The target is the bacterial addiction module antitoxin RelB.

Target sequence: MAVTFTVRYHSKVVADDIPALSPTWKERVRGAVESKLTLTPENYGKPLRQSLHGYRKLRVGDYRVVFRIERETVYVLAILHRSVVYKKAEERVKGKTF

Starting nanobody, numbered sequentially along the chain: QVQLQESGGGLVQAGGSLRVSCAASGRTSGVKMYAWFRQAPGKEREFLAAMVDRDWIIYGDSVRGRFTISRDYAKNSVDLQLDGLRPEDTAVYYCAAVGRANGPEAPSTYQYWGQGTQVTVSS

This is the structural model for those sequences.
Amino acid sequence: MAVTFTVRYHSKVVADDIPALSPTWKERVRGAVESKLTLTPENYGKPLRQSLHGYRKLRVGDYRVVFRIERETVYVLAILHRSVVYKKAEERVKGKTF
Amino acid sequence: QVQLQESGGGLVQAGGSLRVSCAASGRTSGVKMYAWFRQAPGKEREFLAAMVDRDWIIYGDSVRGRFTISRDYAKNSVDLQLDGLRPEDTAVYYCAAVGRANGPEAPSTYQYWGQGTQVTVSS
């Protein structure tokens, strides 16, 4: 069977980001995570630099999914609007609450 | 106050299937996340799956592809379909809930717990 990746979420993604999405955006982002990040996550997202080195940024419309890959696990750091994602993701990487 | 009651456990042969259900009652409108855990004798509680809000599903590592979490709106329950059961799946299966979504894998995240339902898989 093909290897599938487990997706783990930063606590603020679960507490803040997911609940803040409209129903339509929630469905679109969830679909992208399930179809792209659980199977071949290494094929998606642009690498990030500096404080977010090791993370990648998947675009879903106006939203960004910031994630990193470790072994067979995808760690999602942020699911936020493009206008705020970089700053908030940087704040979260300092806290590292997975 | 939220009360959780699991049902649907029982004895099943290896390769078989069961559906366990978690009925929620009380002030359930405030619940933001439901989860299923299991605990085999002598082991720590193991995260299986969670549902954030009504539809964002998160699965644990060991059960991807075999277990499916879903919501039954008619029964106001959160169900876990257990397929391809093996003897090592023998455990007490627990439903949990919390009014504020957080890291779903940690048992300490959850405020409310059911009493559990025993699932026994014979070889």
């Amino acid at each position: 069977m093909a290897v599938t990746f487990t997706v783990r979420y930063h606590s603020k993604v679960v507490a803040d980001d997911i609940p803040a999405l409209s129903p339509t955006w929630k469905e679109r982002v969830r679909g992208a995570v399930e179809s792209k990040l659980t199977l071949t996550p290494e094929n998606y997202g642009k690498p990030l630099r500096q404080s977010l080195h090791g993370y990648r940024k998947l675009r879903v419309g106006d939203y960004r999914v910031v994630f990193r890959i470790e072994r067979e696990t995808v760690y999602v750091l942020a699911i936020l609007h493009r206008s705020v994602v970089y700053k908030k993701a940087e704040e979260r990487v300092k806290g590292k609450t997975f | 106050q939220v009360q959780l009651q699991e049902s649907g456990g029982g004895l099943v042969q290896a390769g078989g299937s069961l559906r366990v259900s978690c009925a929620a009652s009380g002030r359930t409108s405030g619940v933001k996340m439901y989860a299923w855990f299991r605990q085999a004798p002598g082991k720590e509680r193991e995260f299986l799956a969670a549902m954030v809000d009504r539809d964002w599903i998160i699965y644990g590592d060991s059960v991807r592809g075999r277990f499916t979490i879903s919501r039954d709106y008619a029964k106001n329950s959160v169900d876990l379909q257990l397929d391809g059961l093996r003897p090592e799946d023998t455990a007490v299966y627990y439903c949990a809930a919390v009014g504020r979504a957080n890291g779903p894998e940690a048992p300490s995240t959850y405020q409310y717990w059911g009493q559990g339902t025993q699932v026994t898989v014979s070889s």

All structures and binding effects described here are inferred by computation, not observed in experiments.

Design 1. What happens when the starting nanobody takes two mutations, Ile58 to Leu in CDR2 and Gly103 to Arg in CDR3?

Result: Computed binding goes down. Leu58 lies against target Tyr9, as Ile58 does. Gly103 only grazes target Ser11, and the much longer Arg103 makes equally marginal contact with target Thr97 and Phe98. These contacts do not show which mutation is responsible. The starting sequence remains the template, the best design so far, on which new mutations are made.

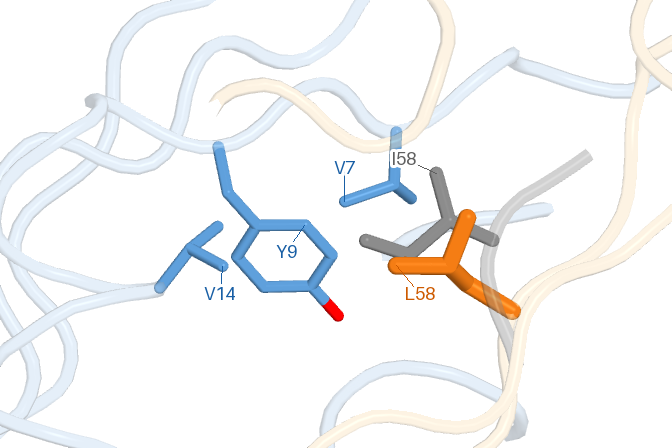
Ile58 to Leu, with the old side chain in gray, the new one in orange, and target Val7, Tyr9 and Val14 in blue. Each close-up shows one of several predicted models, with close polar atoms joined by dashes; a bond that most other predictions lack is treated as absent in the text.

Design 2. How does the binder respond to Ile58 to Met alone?

Result: It is predicted to bind more weakly, and the template stays. Met58 still meets target Tyr9, and binder Trp56 even adds a contact with target Leu21, so the contacts do not explain the loss. Possibly the stiffer, branched isoleucine fits the aromatic ring better than flexible methionine.

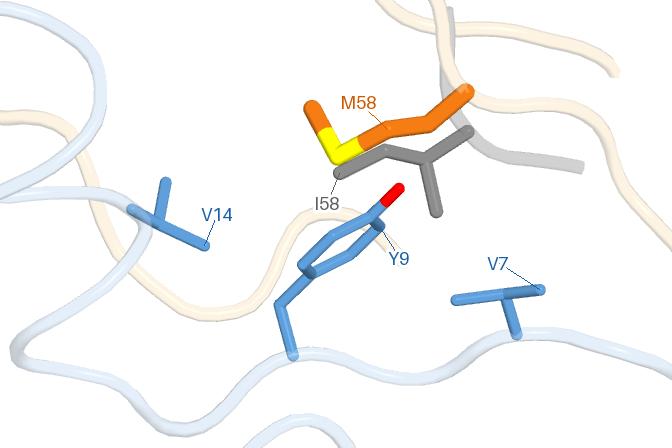
Ile58 to Met, beside target Val7, Tyr9 and Val14.

Design 3. What follows from Ala101 to Arg and Pro104 to Ala, both in CDR3?

Result: The design outperforms the template in silico and replaces it. Ala101 rests on target Val14, whereas Arg101 reaches target Pro19, whose nonpolar ring may suit arginine's long hydrocarbon stem. Ala104 gives up proline's faint touch on Val14. Elsewhere, binder Met33 now meets Val14 and binder Glu105 settles against target Arg8. Either the longer reach or a loop freed of proline could account for the gain.

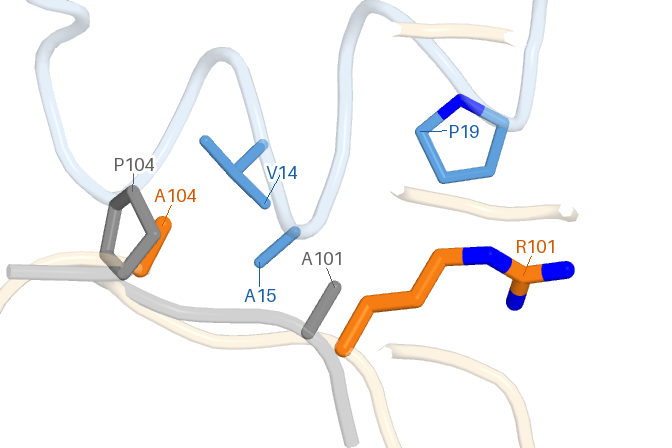
Ala101 to Arg and Pro104 to Ala, near target Val14, Ala15 and Pro19.

Design 4. What is the effect of Ile57 to Leu in CDR2 together with Arg101 to Ala?

Result: The predicted effect is negative, so neither is kept. Binder position 57 has no lasting target contact with either side chain. Ala101 only skims target Val14, Ala15 and Pro19, and packing is lost between binder Val52 and Val14 and between binder Glu105 and target Arg8. Shortening residue 101 is the likelier cause, though it is not tested alone.

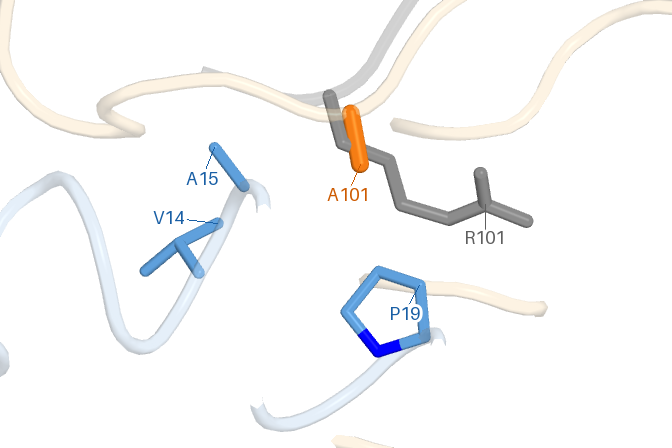
Arg101 to Ala, with target Val14, Ala15 and Pro19.

Design 5. What if arginine moves one place along CDR3, through Arg101 to Gly and Asn102 to Arg?

Result: Computed binding drops sharply, and the pair is discarded. In the template, Arg101 leans on target Pro19 and Asn102 brushes target Ser11, Val14 and Ala15. The variant cannot be placed reliably on the target, so its contacts are unknown. Glycine has no side chain to offer Pro19, and arginine may be awkward at position 102.

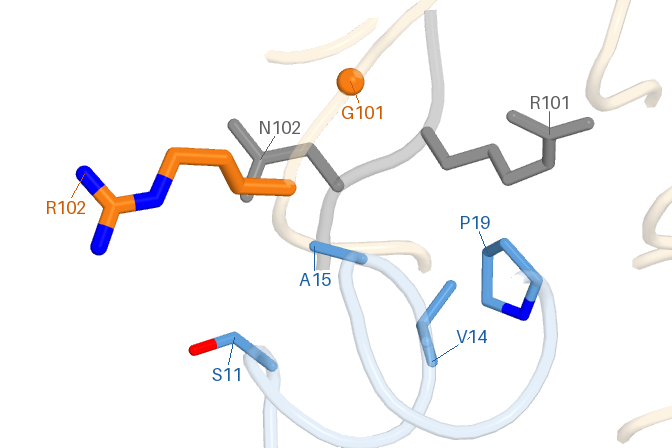
Arg101 to Gly and Asn102 to Arg, overlaid on the template's pose near target Ser11, Val14, Ala15 and Pro19.

Design 6. How does the single CDR3 mutation Glu105 to Tyr fare?

Result: The nanobody is predicted to bind more tightly and becomes the template. Glu105 lies along target Arg8 and forms a salt bridge with it. Tyr105 keeps the packing and trades the charge pair for a hydrogen bond to the backbone of target Tyr9. Binder Asp55 gains packing against target Lys26, while binder Asp61 loses its salt bridge to Arg8. A ring that can lie against arginine, tipped with a hydroxyl that can bond to backbone, appears to suit this target strand better than a negative charge.

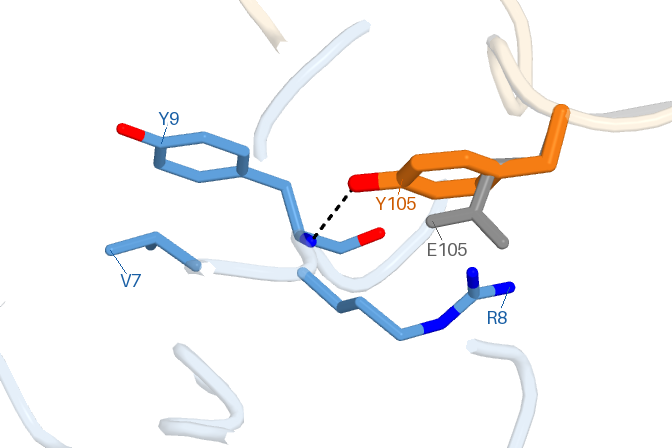
Glu105 to Tyr, alongside target Val7, Arg8 and Tyr9.

Design 7. What comes of Trp56 to Thr in CDR2 with Asn102 to Leu in CDR3?

Result: The design underperforms by a wide margin in silico and is set aside. Trp56 nestles among target Tyr9, Ile18, Lys26, Val29, Arg30 and Ile79 and hydrogen bonds to Tyr9, while Asn102 only skirts target Ser11 and Val14. No dependable binding arrangement emerges for the variant. Threonine is probably too small for this largely hydrophobic pocket between helix and strand, although Leu102 may contribute.

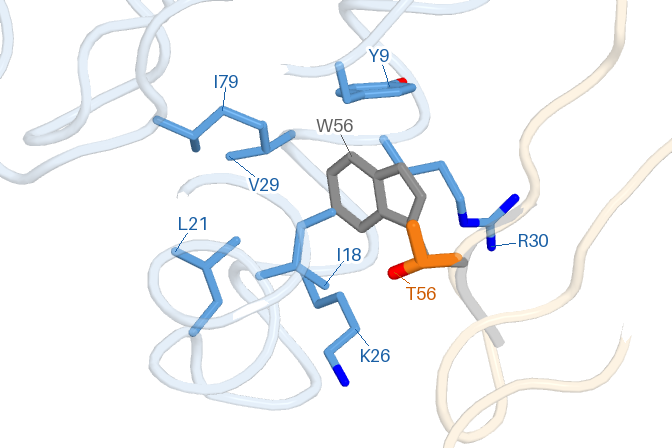
Trp56 to Thr, superimposed on the template's pose among target Tyr9, Ile18, Lys26, Val29, Arg30 and Ile79.

Design 8. Where do Asp55 to Glu in CDR2 and Asn102 to Gly in CDR3 lead?

Result: Computed binding goes up, and both mutations enter the template. Glu55 retains the salt bridge to target Lys26, without aspartate's packing there or its backbone hydrogen bond to target Arg30. Gly102, like asparagine, makes only light contact around target Ser11 and Val14. Binder Ile58 and Ala104 now close onto Val14 as binder Val52 leaves it. Glycine may let CDR3 settle against the target helix, but the two mutations cannot be credited separately.

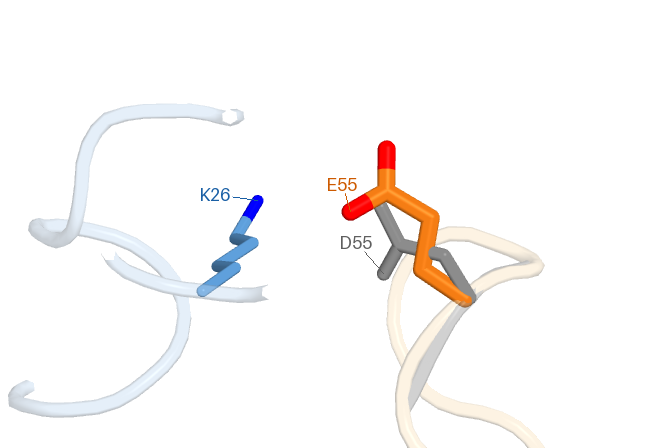
Asp55 to Glu, next to target Lys26.

Design 9. What happens with Arg101 to Ala and Gly102 to Asn, which restore the starting residues at these positions?

Result: Weaker binding is predicted, and the template stands. Arg101 lies across target Ala15 and Pro19, whereas Ala101 scarcely reaches target Val14 and Ala15. Position 102 stays peripheral. Binder Asp53 gains packing against target Lys26, but binder Ile58 loses Val14. Thinner coverage of the nonpolar patch around these helix residues plausibly explains the decline.

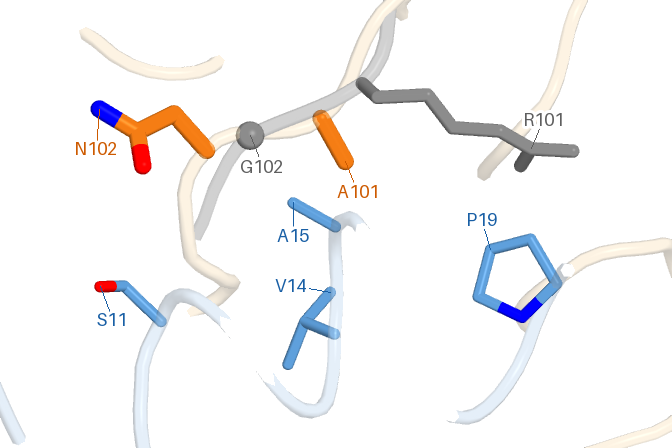
Arg101 to Ala and Gly102 to Asn, facing target Ser11, Val14, Ala15 and Pro19.

Design 10. How do Trp56 to Gln in CDR2 and Tyr105 to Gln in CDR3 affect the binder?

Result: The predicted effect is strongly negative, and neither is retained. The template has Trp56 in its pocket and Tyr105 against target Arg8 and the Tyr9 backbone; the variant yields no trustworthy model of the complex. Glutamine can form hydrogen bonds but lacks a broad aromatic face, which probably matters at one or both sites.

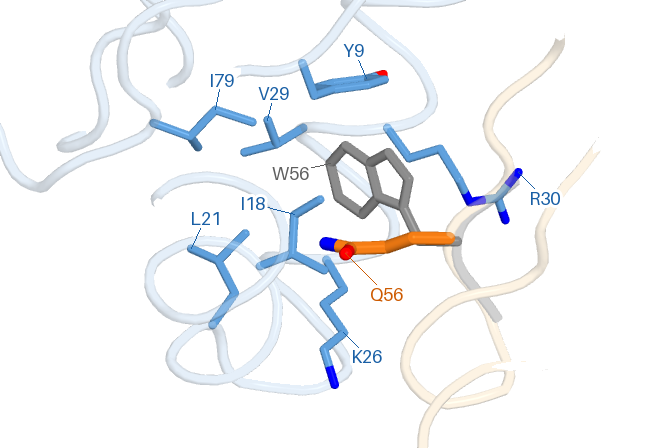
Trp56 to Gln, placed in the template's pose among target Tyr9, Ile18, Lys26, Val29, Arg30 and Ile79.

Design 11. What about Tyr59 to Phe in CDR2 combined with Gly102 to Tyr?

Result: This design is predicted to bind far more weakly and is dropped. Binder residue 59 hardly engages target Thr6 and Val7, with or without its hydroxyl. Tyr102 merely grazes target Val14, and binder Ile58 and Ala104 both lose their hold on that valine. A bulky ring at 102 may unseat the loop, though a cost from Phe59 cannot be excluded.

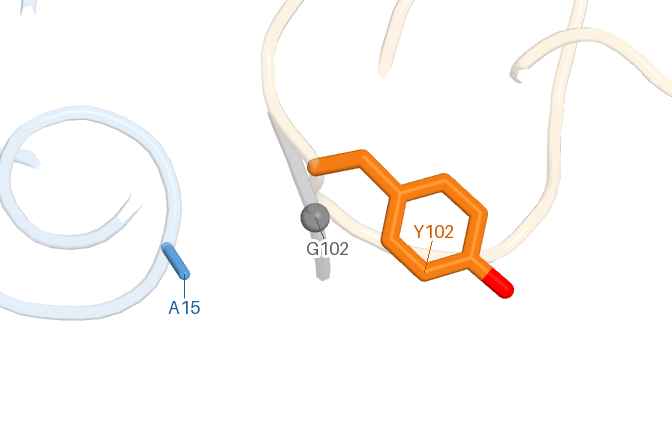
Gly102 to Tyr, near target Ala15.

Design 12. What do the neighboring CDR2 mutations Glu55 to Asp and Trp56 to Asn do?

Result: Computed binding falls steeply, leaving the template in place. The variant's position is too uncertain to tell whether the salt bridge to target Lys26 or any pocket contact survives. Earlier templates accommodate Asp55, so suspicion falls on small, polar Asn56, a poor substitute for tryptophan against target Ile18, Val29 and Ile79.

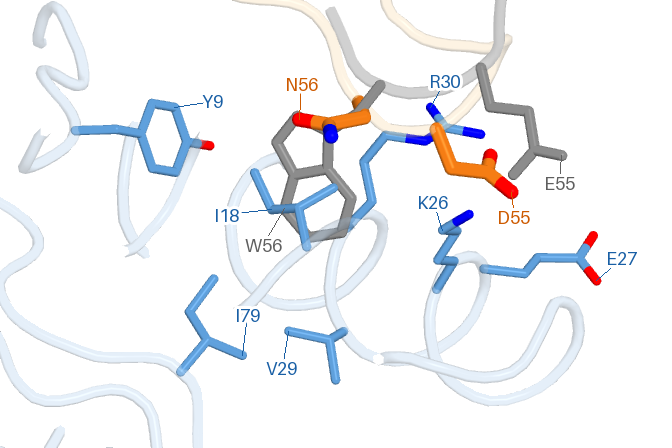
Glu55 to Asp and Trp56 to Asn, overlaid on the template's pose by target Tyr9, Ile18, Lys26, Val29, Arg30 and Ile79.

Design 13. How does CDR3 respond to Arg101 to Tyr and Gly102 to Ser?

Result: Predicted binding is essentially unchanged, and the template is kept. Tyr101 covers target Ala15 and Pro19 just as arginine does, while Ser102, like glycine, sits lightly by target Val14 and Ala15. Unless opposite effects cancel, position 101 seems to need packing surface more than charge, and position 102 tolerates a small side chain.

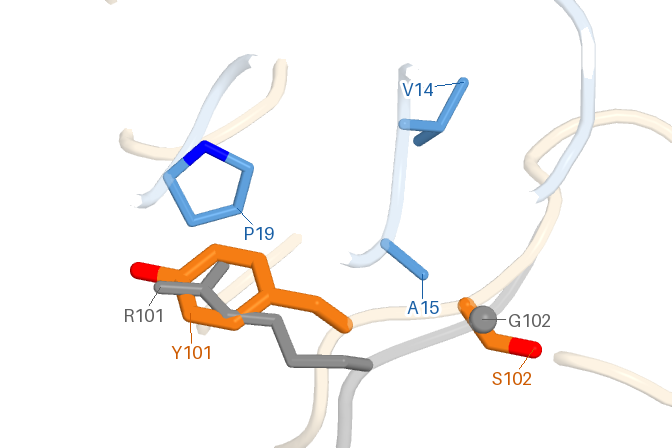
Arg101 to Tyr and Gly102 to Ser, with target Val14, Ala15 and Pro19.

Design 14. What is the outcome of pairing Tyr59 to Phe with Gly102 to Asp?

Result: The pair underperforms heavily in silico and is not adopted. Both positions keep their faint contacts, 59 with target Thr6 and Val7, and 102 with target Ser11, Val14 and Ala15. Binder Ala104 loses Val14, which hardly explains so large a drop. A carboxylate may be unwelcome by this nonpolar patch, or the missing Tyr59 hydroxyl, shared with design 11, may matter within the nanobody.

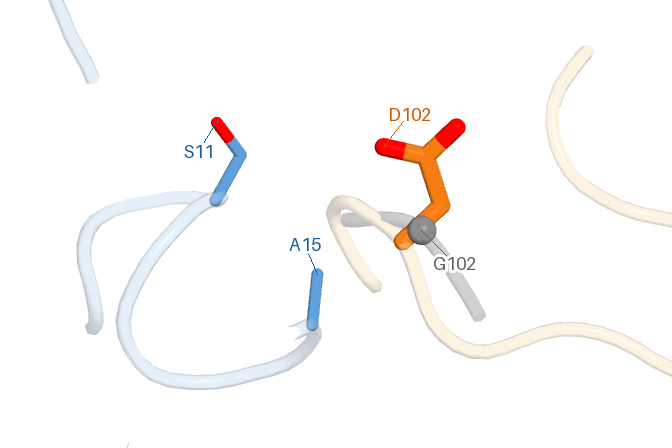
Gly102 to Asp, beside target Ser11 and Ala15.

Design 15. What does Gly102 to Arg do by itself?

Result: It lowers computed binding, so glycine stays. Arg102 makes the same glancing contacts with target Ser11, Val14 and Ala15, but binder Ile58 and Ala104 both come away from Val14. This mutation isolates position 102 and suggests that a large residue there acts indirectly, by disturbing how other binder residues sit.

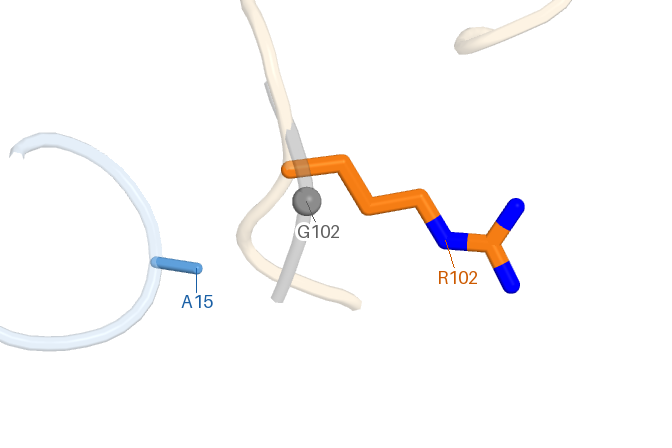
Gly102 to Arg, near target Ala15.

Design 16. How do Asp53 to Asn in CDR2 and Gly102 to Glu in CDR3 work together?

Result: Much weaker binding is predicted, and both are rejected. Asp53 forms a salt bridge with target Lys26, whereas neutral Asn53 only brushes that lysine and target Pro19. Binder Glu55 also loses its bridge to Lys26, and binder Ile58 parts from target Val14. Glu102 remains at the fringe of Val14 and Ala15. Losing both charge pairs is a plausible cause, perhaps compounded by replacing glycine.

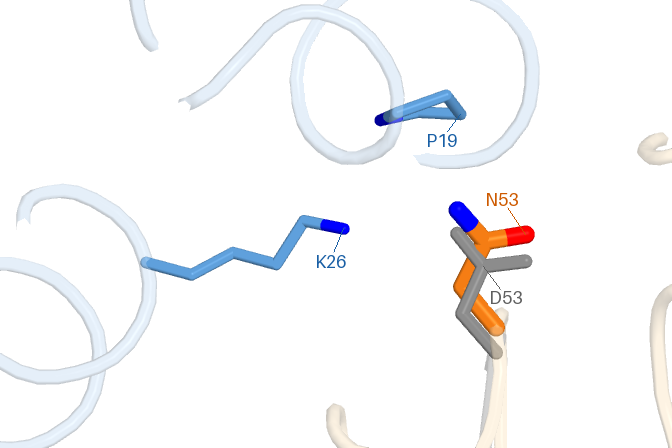
Asp53 to Asn, with target Pro19 and Lys26.

Design 17. What happens when CDR3 takes Gly102 to Asn and Gly103 to Tyr?

Result: The predicted effect is negative, and the template holds. Where Gly103 just skims the target, Tyr103 lies against target Ser11 and Phe98 and hydrogen bonds to target Arg8 and the Phe98 backbone. Asn102 makes little contact. Meanwhile binder Ile58 and Ala104 lose target Val14, and binder Arg101 loses target Ala15. The new contacts apparently do not repay the packing lost along the helix.

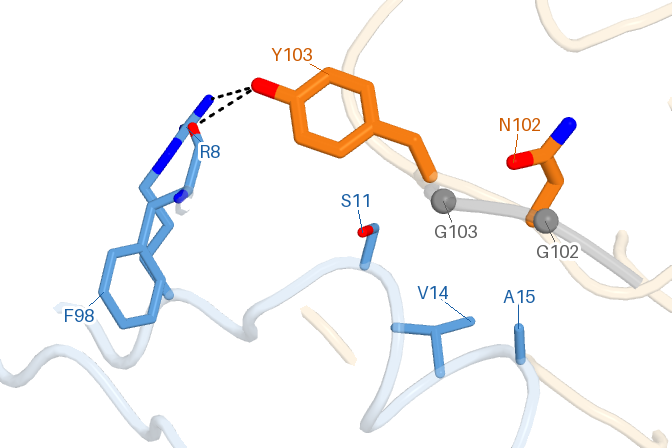
Gly102 to Asn and Gly103 to Tyr, among target Arg8, Ser11, Val14, Ala15 and Phe98.

The best overall is design 8, which has a confidently modelled interface and is predicted to bind far more tightly than the starting nanobody. It carries Asp55 to Glu, Ala101 to Arg, Asn102 to Gly, Pro104 to Ala and Glu105 to Tyr.

Final sequence: QVQLQESGGGLVQAGGSLRVSCAASGRTSGVKMYAWFRQAPGKEREFLAAMVDREWIIYGDSVRGRFTISRDYAKNSVDLQLDGLRPEDTAVYYCAAVGRRGGAYAPSTYQYWGQGTQVTVSS

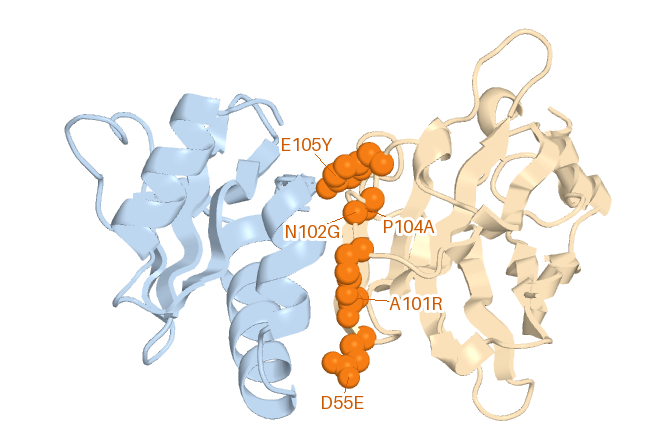
The whole final complex, with the target in pale blue, the binder in pale orange and side chains that differ from the start as orange spheres.

Against this target, the predictions favor a large aromatic anchor in CDR2: binder Trp56, in the pocket formed by target Tyr9, Ile18, Lys26, Val29, Arg30 and Ile79. Beside it they favor acidic residues at binder positions 53 and 55 to pair with target Lys26, and isoleucine at 58 against target Tyr9 and Val14. In the final model, the binder's framework adds salt bridges from Asp61 to target Arg8 and from Arg64 to target Glu72.

In CDR3, they favor a long or broad side chain at 101, arginine or tyrosine, across target Ala15 and Pro19. Position 102 does best as glycine or perhaps serine, and Ala104 fits against target Val14. Tyrosine at 105, whose predicted benefit appears in a single mutation, lies along target Arg8 and bonds to the backbone of target Tyr9.

The predictions disfavor smaller polar residues at binder position 56, a neutral residue at 53, leucine or methionine at 58, a very short residue at 101, bulk or charge at 102, and possibly phenylalanine at 59, though most of this evidence comes from paired mutations. Overall, they favor keeping the pocket filled, target Lys26 paired and the target's Val14, Ala15 and Pro19 patch covered over adding contacts elsewhere.